# Shaping a minibinder against a Bacillaceae sporulation protein

The starting design is a 75-residue minibinder that lays two helices against a mostly helical face of its target, a sporulation protein from Bacillaceae. All structures and binding outcomes here are computed predictions, with no assay behind them.

Target sequence: MNQTLAYLREALANYADRHHAVAIHLYKKLRSKPYKNEEQFVRDLSQKEAAFLDRMLRQEMKYAKEEQDDVRIHHLNEIYEQLI

Starting binder: MSERERLALIRALFRRARVAVRLLVSSGRASPEILDRRLEVMERIKRGAGHRGVPPTEIQELTELVEELERRAAA

Modelled complex:
């Protein structure tokens, strides 16, 4: 599995743990076909889906920075950069 | 087991799953199959907890998932 998309699956499932319906929807989209990388996935997002993911990734990267988890920051940032 | 104790058990199991998944992902050992099972089990339990309660079979399924995640993380 692409490592950046593995970090994305983890983050979406953690966020869905709090009953965030958009996170569940995005997870189901992510599993719906064999995306090679984050660029392919972001290309399939609506504007609303992209806006939600932007907000989620900013929060998740903030937590990763507080934990000094540089590898996780890198992978989440790879997705975040596709949204810019 | 009281409802409070049951919900506390479910929350503890969710936390153990989150930790094991973090280890699997960070070490490059996570598979789509196990990550997707985690979401499915969690979603089903969360839905039941809000409406009809969580049957013992779903708690057992969550326990088995968590043990498998931890087993893979420890390998």
């Amino acid at each position: 599995m692409n490592q950046t998309l593995a970090y994305l699956r983890e983050a979406l499932a953690n966020y869905a743990d709090r009953h965030h319906a958009v996170a569940i929807h995005l997870y189901k989209k992510l599993r719906s076909k064999p995306y090679k990388n984050e660029e392919q996935f972001v290309r399939d997002l609506s504007q609303k889906e992209a806006a939600f993911l932007d907000r989620m990734l900013r929060q998740e990267m903030k937590y990763a920075k507080e934990e000094q988890d540089d590898v996780r920051i890198h992978h989440l940032n790879e997705i975040y950069e596709q949204l810019i | 087991m009281s409802e409070r104790e049951r919900l506390a058990l479910i929350r503890a199991l969710f936390r153990r799953a989150r930790v094991a998944v973090r280890l699997l992902v960070s070490s490059g050992r996570a598979s789509p199959e196990i990550l997707d099972r985690r979401l499915e089990v969690m979603e089903r339990i969360k839905r039941g907890a809000g409406h009809r309660g969580v049957p013992p079979t779903e708690i057992q399924e969550l326990t088995e998932l968590v043990e498998e995640l931890e087993r893979r993380a420890a390998a």

On binder helix 1, V25 nestles against target A6, Y7 and E10, while R22 forms salt bridges with target E10 and E67. On helix 2, L35 and D36 meet target R9 and Y27, R38 hydrogen-bonds to target N14, and L39 rests on target A13 and Y27.

Target residues are always marked as such; all others belong to the binder. Each mutant is made from, and compared with, the current lead, meaning the best design so far.

## The charged face of helix 2

True or false: does G28D+E43R weaken predicted binding?

Result: True, and by a lot. In the lead, loop residue G28 grazes target Q3 and E43 forms a salt bridge with target K28. The mutant has no reliable placement. Arginine may repel that lysine, or the loop may need glycine's flexibility.

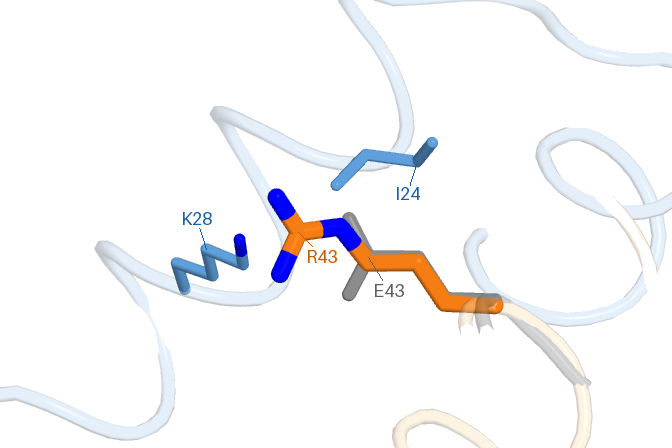
E43R superimposed near target I24 and K28, with the old side chain gray, the new one orange and target residues blue. The close-ups each come from a single predicted structure, whose polar contacts are dashed; the text goes by what most predictions agree on, which may be fewer bonds.

How does predicted affinity change with L35E+D36W?

Result: It falls sharply. L35 had rested against target M1 and R9, while D36 paired with that arginine and hydrogen-bonded to target Y27. The binder now sits differently, with W36 against target K65 and E35 skimming target H74 and N77. The original pair probably helps fix its position.

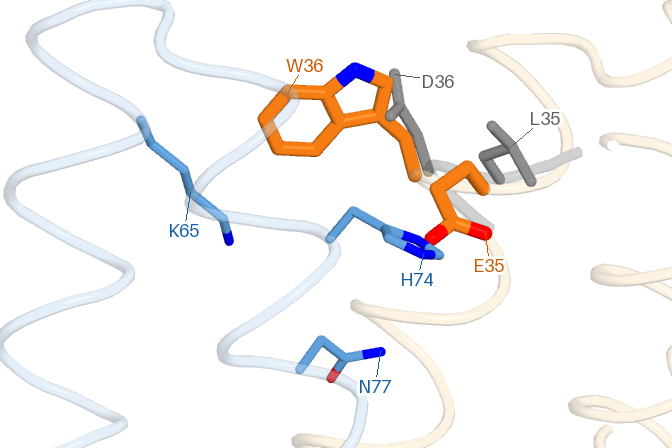
L35E+D36W with target K65, H74 and N77, the two binders superimposed.

In what direction, if any, does P32D+H51R move predicted binding?

Result: Strongly upward. P32 leaned on target M1, whereas D32 forms salt bridges with target R9 and R31, although E40 loses its own bridge to the latter. Position 51 makes no lasting contact in either form. An acid between arginines makes chemical sense, but neither substitution can be credited alone. Both carry forward in the new lead.

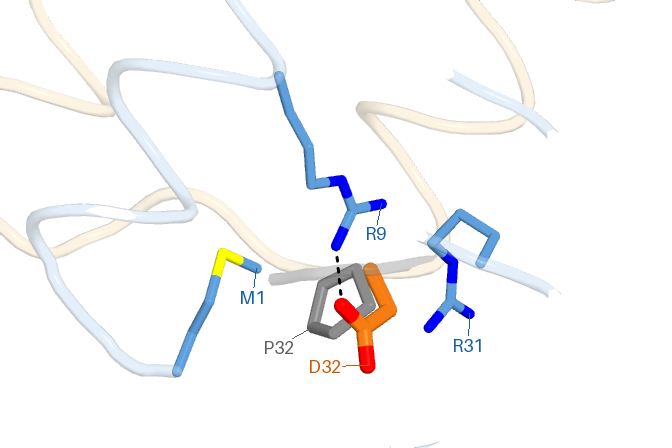
P32D beside target M1, R9 and R31.

Does the binder hold the target better with D32P+E33A?

Result: No, it is predicted to bind far worse. Proline trades the salt bridges to target R9 and R31 for contact with target M1, and R38 slips off target A13. Position 33 stays clear of the target, but removing both acids may make this end of the helix less attractive to the arginines.

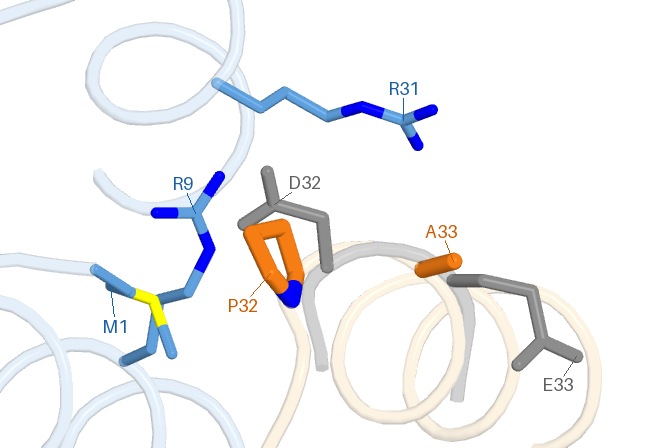
D32P+E33A with target M1, R9 and R31.

## Both helices and the loop between them

Does V25W+L39V make the binder less sticky toward the target?

Result: Yes, much less sticky in the prediction. No convincing complex emerges. Tryptophan may be too large for the spot V25 fills against target A6 and Y7, while a shorter side chain at 39 may fail to reach target A13 and Y27.

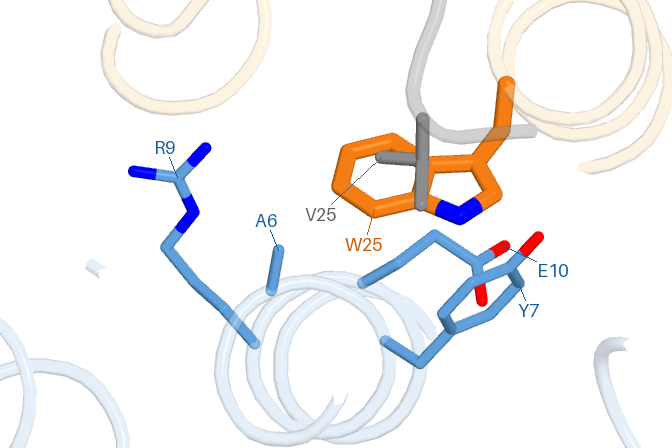
V25W beside target A6, Y7, R9 and E10.

What is the verdict on S26L+S31L: tighter, looser or the same?

Result: Far looser, as modelled. The serines only brush target Y7 and M1, so their contacts do not explain why the mutant lacks a dependable fit. Small polar residues may suit the turn between the helices better than leucines do.

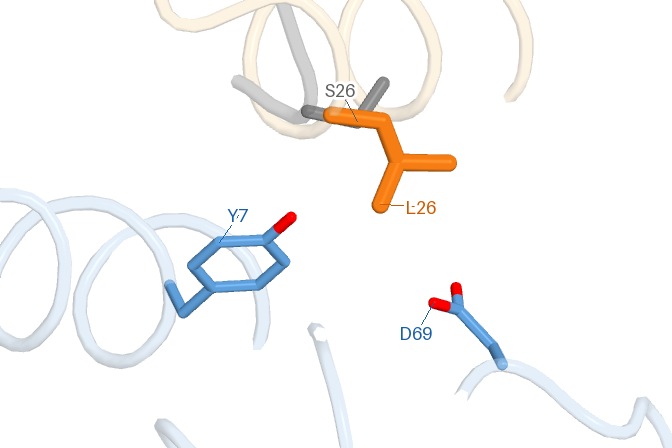
S26L superimposed near target Y7 and D69.

Is it true that D32P+R38E makes a weaker binder?

Result: True, predicted binding is much weaker. In the lead, D32 pairs with target R9 and R31, and R38 touches target A13 and hydrogen-bonds to target N14. The mutant's placement is uncertain. Reversing the charge at 38 may be costly with acidic target D17 nearby.

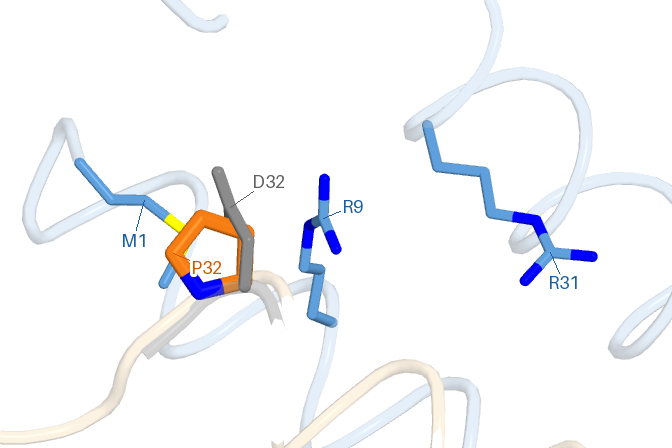
D32P near target M1, R9 and R31.

What happens to predicted affinity with D32Q+M42A?

Result: It drops steeply, and no trustworthy arrangement is found. Glutamine lacks the charge that D32 offers target R9 and R31, and alanine removes most of the side chain that M42 rests on target D17. Either loss could contribute.

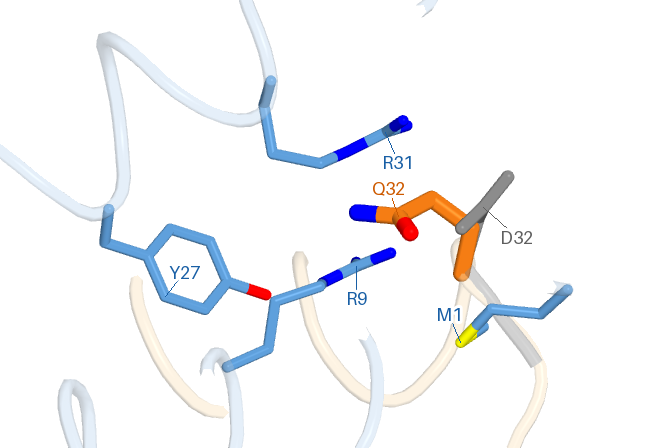
D32Q superimposed among target M1, R9, Y27 and R31.

Which way, if at all, does F14N+D36E shift computed binding?

Result: Far downward, with no clear bound position. D36 bridges to target R9 and R31 and hydrogen-bonds to target Y27; glutamate keeps the charge but may be too long for that network. F14 only grazes target D17, though a polar replacement could unsettle the binder's own fold.

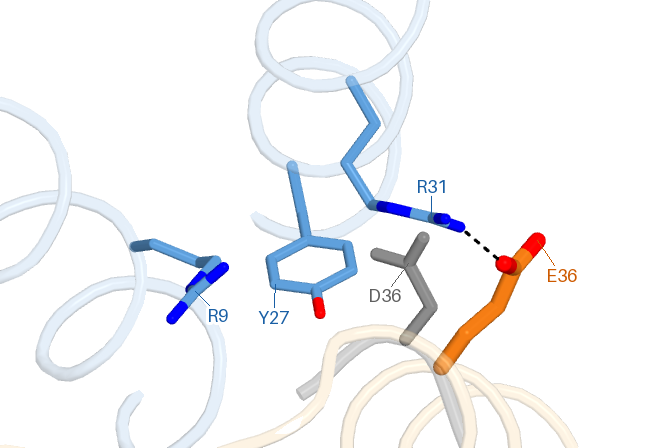
D36E with target R9, Y27 and R31.

Is binding expected to improve with V25T+K46Y?

Result: No, it gets worse. T25 keeps valine's contacts with target Q3, A6 and Y7, but brings a hydroxyl to a largely nonpolar spot. Y46 retains the hydrogen bond to the backbone of target D17 and adds contact with target H19, yet loses lysine's salt bridge to that aspartate. Similar contacts may thus hide a poorer chemical match.

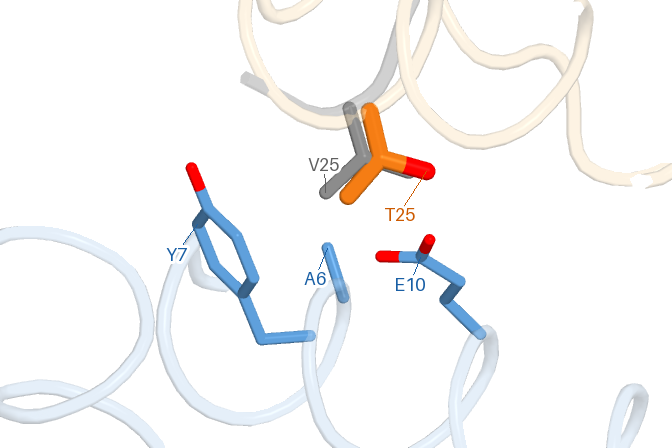
V25T beside target A6, Y7 and E10.

With D32P+I45V, does the binder lose stickiness?

Result: No, it is predicted to become stickier. P32 again swaps the arginine salt bridges for target M1, and position 45 has no lasting target contact. Elsewhere, V25 gains contact with target E10, D36 settles against target Y27, and E40 regains its bridge to target R31. Valine might subtly adjust the binder's internal packing; in any case, D32 is dispensable here. The current lead becomes the starting design plus I45V+H51R.

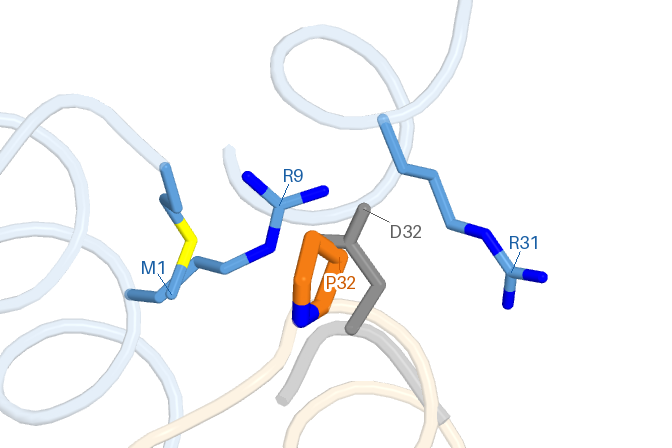
D32P alongside target M1, R9 and R31.

## The end of helix 1 and the middle of helix 2

Tighter, looser or unchanged: how does S26T+E43D fare?

Result: Much looser in the prediction, without a reliable docking. S26 lightly touches target Q3 and Y7, and E43 lies against target I24. Both substitutions look mild, but aspartate has less reach and is a poorer helix former than glutamate, while threonine adds a branch near the backbone. Either might disturb the fit.

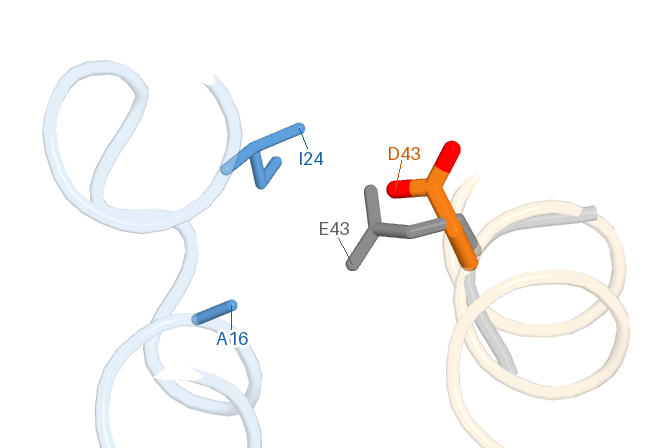
E43D superimposed near target A16 and I24.

True or false: is S26R+L39F a weaker binder?

Result: False, it is predicted to be stronger. R26 reaches a salt bridge with target D69, which serine did not contact. F39 keeps leucine's contacts with target A13 and Y27 and extends to target A16, I24 and K28, suggesting that the ring fills this largely hydrophobic patch more fully. R38 also gains a salt bridge to target D17. Both substitutions join the current lead, their separate contributions unknown.

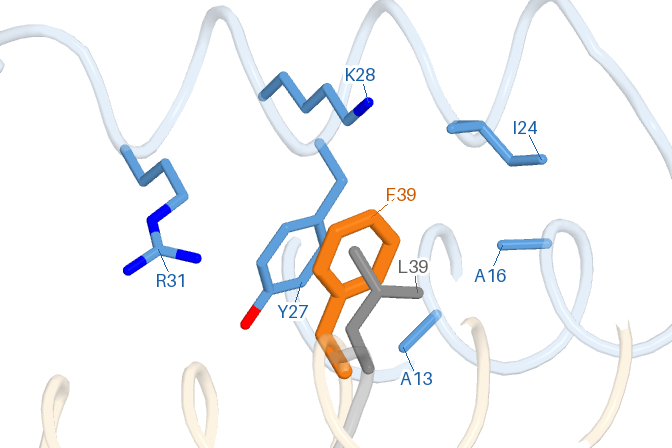
L39F among target A13, A16, I24, Y27, K28 and R31.

How does predicted affinity respond to F39I+E43Y?

Result: It falls. I39 still touches target A13 and Y27 but gives up the ring's reach to target A16, I24 and K28. Y43 rests on target I24 as glutamate did, and K46 replaces R38 as the salt-bridge partner of target D17. An aromatic ring at 43 apparently cannot stand in for the one at 39.

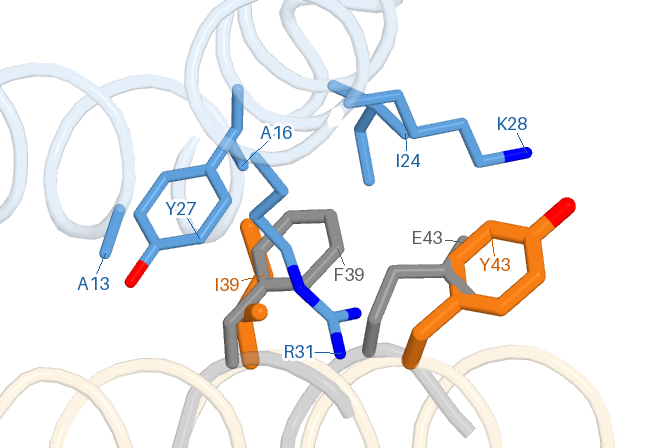
F39I+E43Y with target A13, A16, I24, Y27, K28 and R31.

## Across the central contact surface

In which direction, if either, does L35D+R38Y take modelled binding?

Result: Steeply downward. L35 loses its seat on target M1 and R9, and the polar links from R38 to target A13, N14 and D17 disappear. The binder adopts another position, with D35 hydrogen-bonded to target H74 and Y38 to target E81. These bonds seem a poor exchange for the original site.

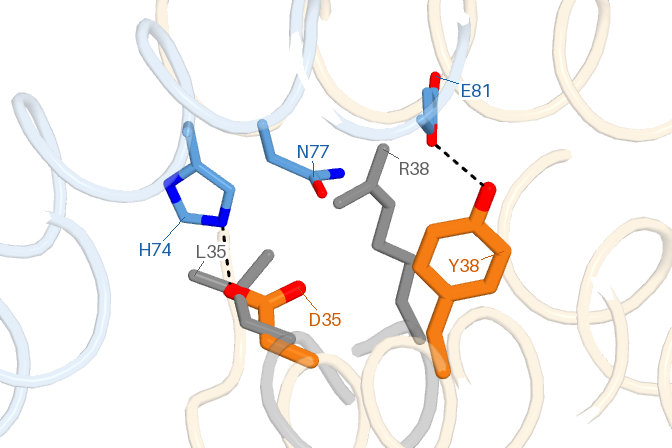
L35D+R38Y with target H74, N77 and E81, the two binders superimposed.

Does P32W+F39L bind the target better?

Result: No, computed binding is far worse, and the placement is unresolved. Leucine probably gives back the ring's extra coverage of target A16, I24 and K28. Tryptophan may also be too bulky where the compact P32 meets target M1.

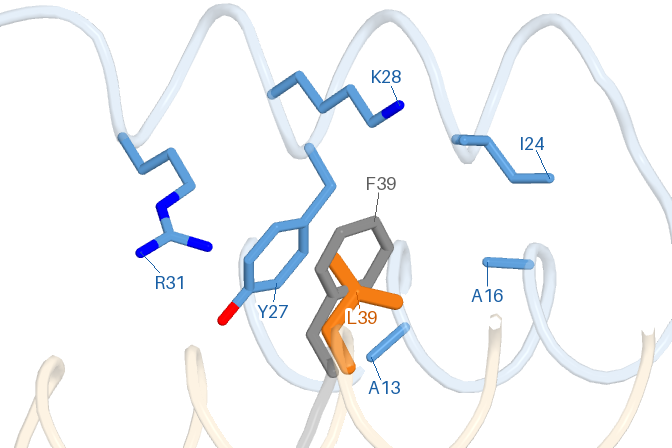
F39L superimposed among target A13, A16, I24, Y27, K28 and R31.

Is the binder any less sticky with V25F+R38H?

Result: Yes, it is expected to be far less sticky, and no credible complex appears. Phenylalanine may crowd the place V25 occupies against target A6, Y7 and E10. Histidine, shorter than arginine and mostly neutral, is unlikely to preserve both the hydrogen bond to target N14 and the salt bridge to target D17.

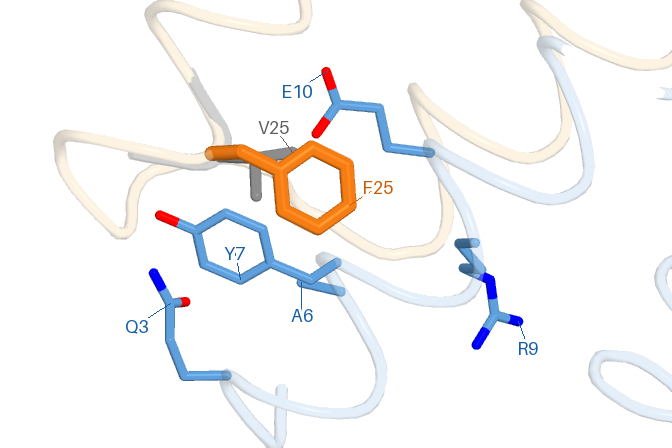
V25F superimposed beside target Q3, A6, Y7, R9 and E10.

What is the call on R22T+L35W: tighter, looser or the same?

Result: Predicted binding is far looser, with no well-defined fit. Threonine cannot reproduce the salt bridge from R22 to target E67, although it removes a positive charge near target R72. Tryptophan may overfill the space L35 takes beside target M1 and R9.

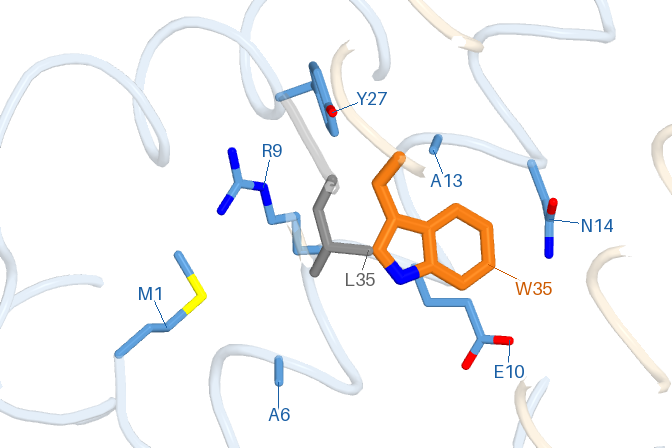
L35W with target M1, A6, R9, E10, A13, N14 and Y27.

True or false: does R22N+F39L weaken binding?

Result: True, it is predicted to weaken greatly. N22 hydrogen-bonds to target E10 but gives up the salt bridge to target E67. L39 reaches only target A13 and Y27, while F14 and R38 lose their links to target D17. Reduced packing and lost charge pairing probably both contribute.

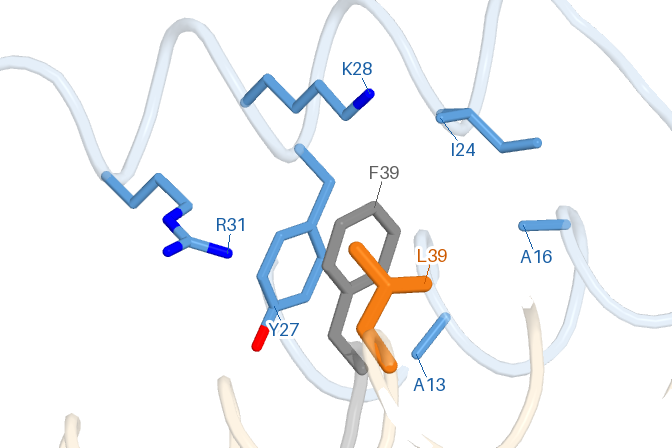
F39L among target A13, A16, I24, Y27, K28 and R31.

## The whole interface

The best design overall is S26R+L39F+I45V+H51R, which is predicted to bind far better than the start and has a confidently modelled interface.

Final binder: MSERERLALIRALFRRARVAVRLLVRSGRASPEILDRRFEVMERVKRGAGRRGVPPTEIQELTELVEELERRAAA

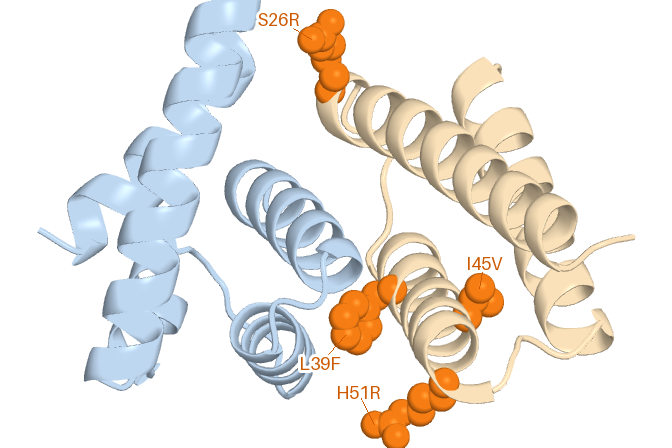
The final complex, with the target pale blue, the binder pale orange and side chains that differ from the start as orange spheres.

The predictions favor hydrophobic side chains sized to their sites: a compact valine at 25 against target A6 and Y7, leucine at 35 beside target M1 and R9, and phenylalanine at 39 across target A13, A16, I24, Y27 and K28.

Around these, they favor complementary charges. D36 and E40 face the basic patch of target R9 and R31, R22 and R26 reach target E67 and D69, and R38 and K46 engage the region around target D17. Position 32 can be proline or aspartate, depending on the other substitutions. V45 and R51 come with improved designs, though direct contacts do not explain why.

Because the substitutions come in pairs, blame for any single one is an inference. Still, the predictions argue against large aromatics at 25 or 35, acids at 35, smaller side chains at 39, leucines around the loop, and replacing R22, D36, R38 or E43, even where the charge is preserved.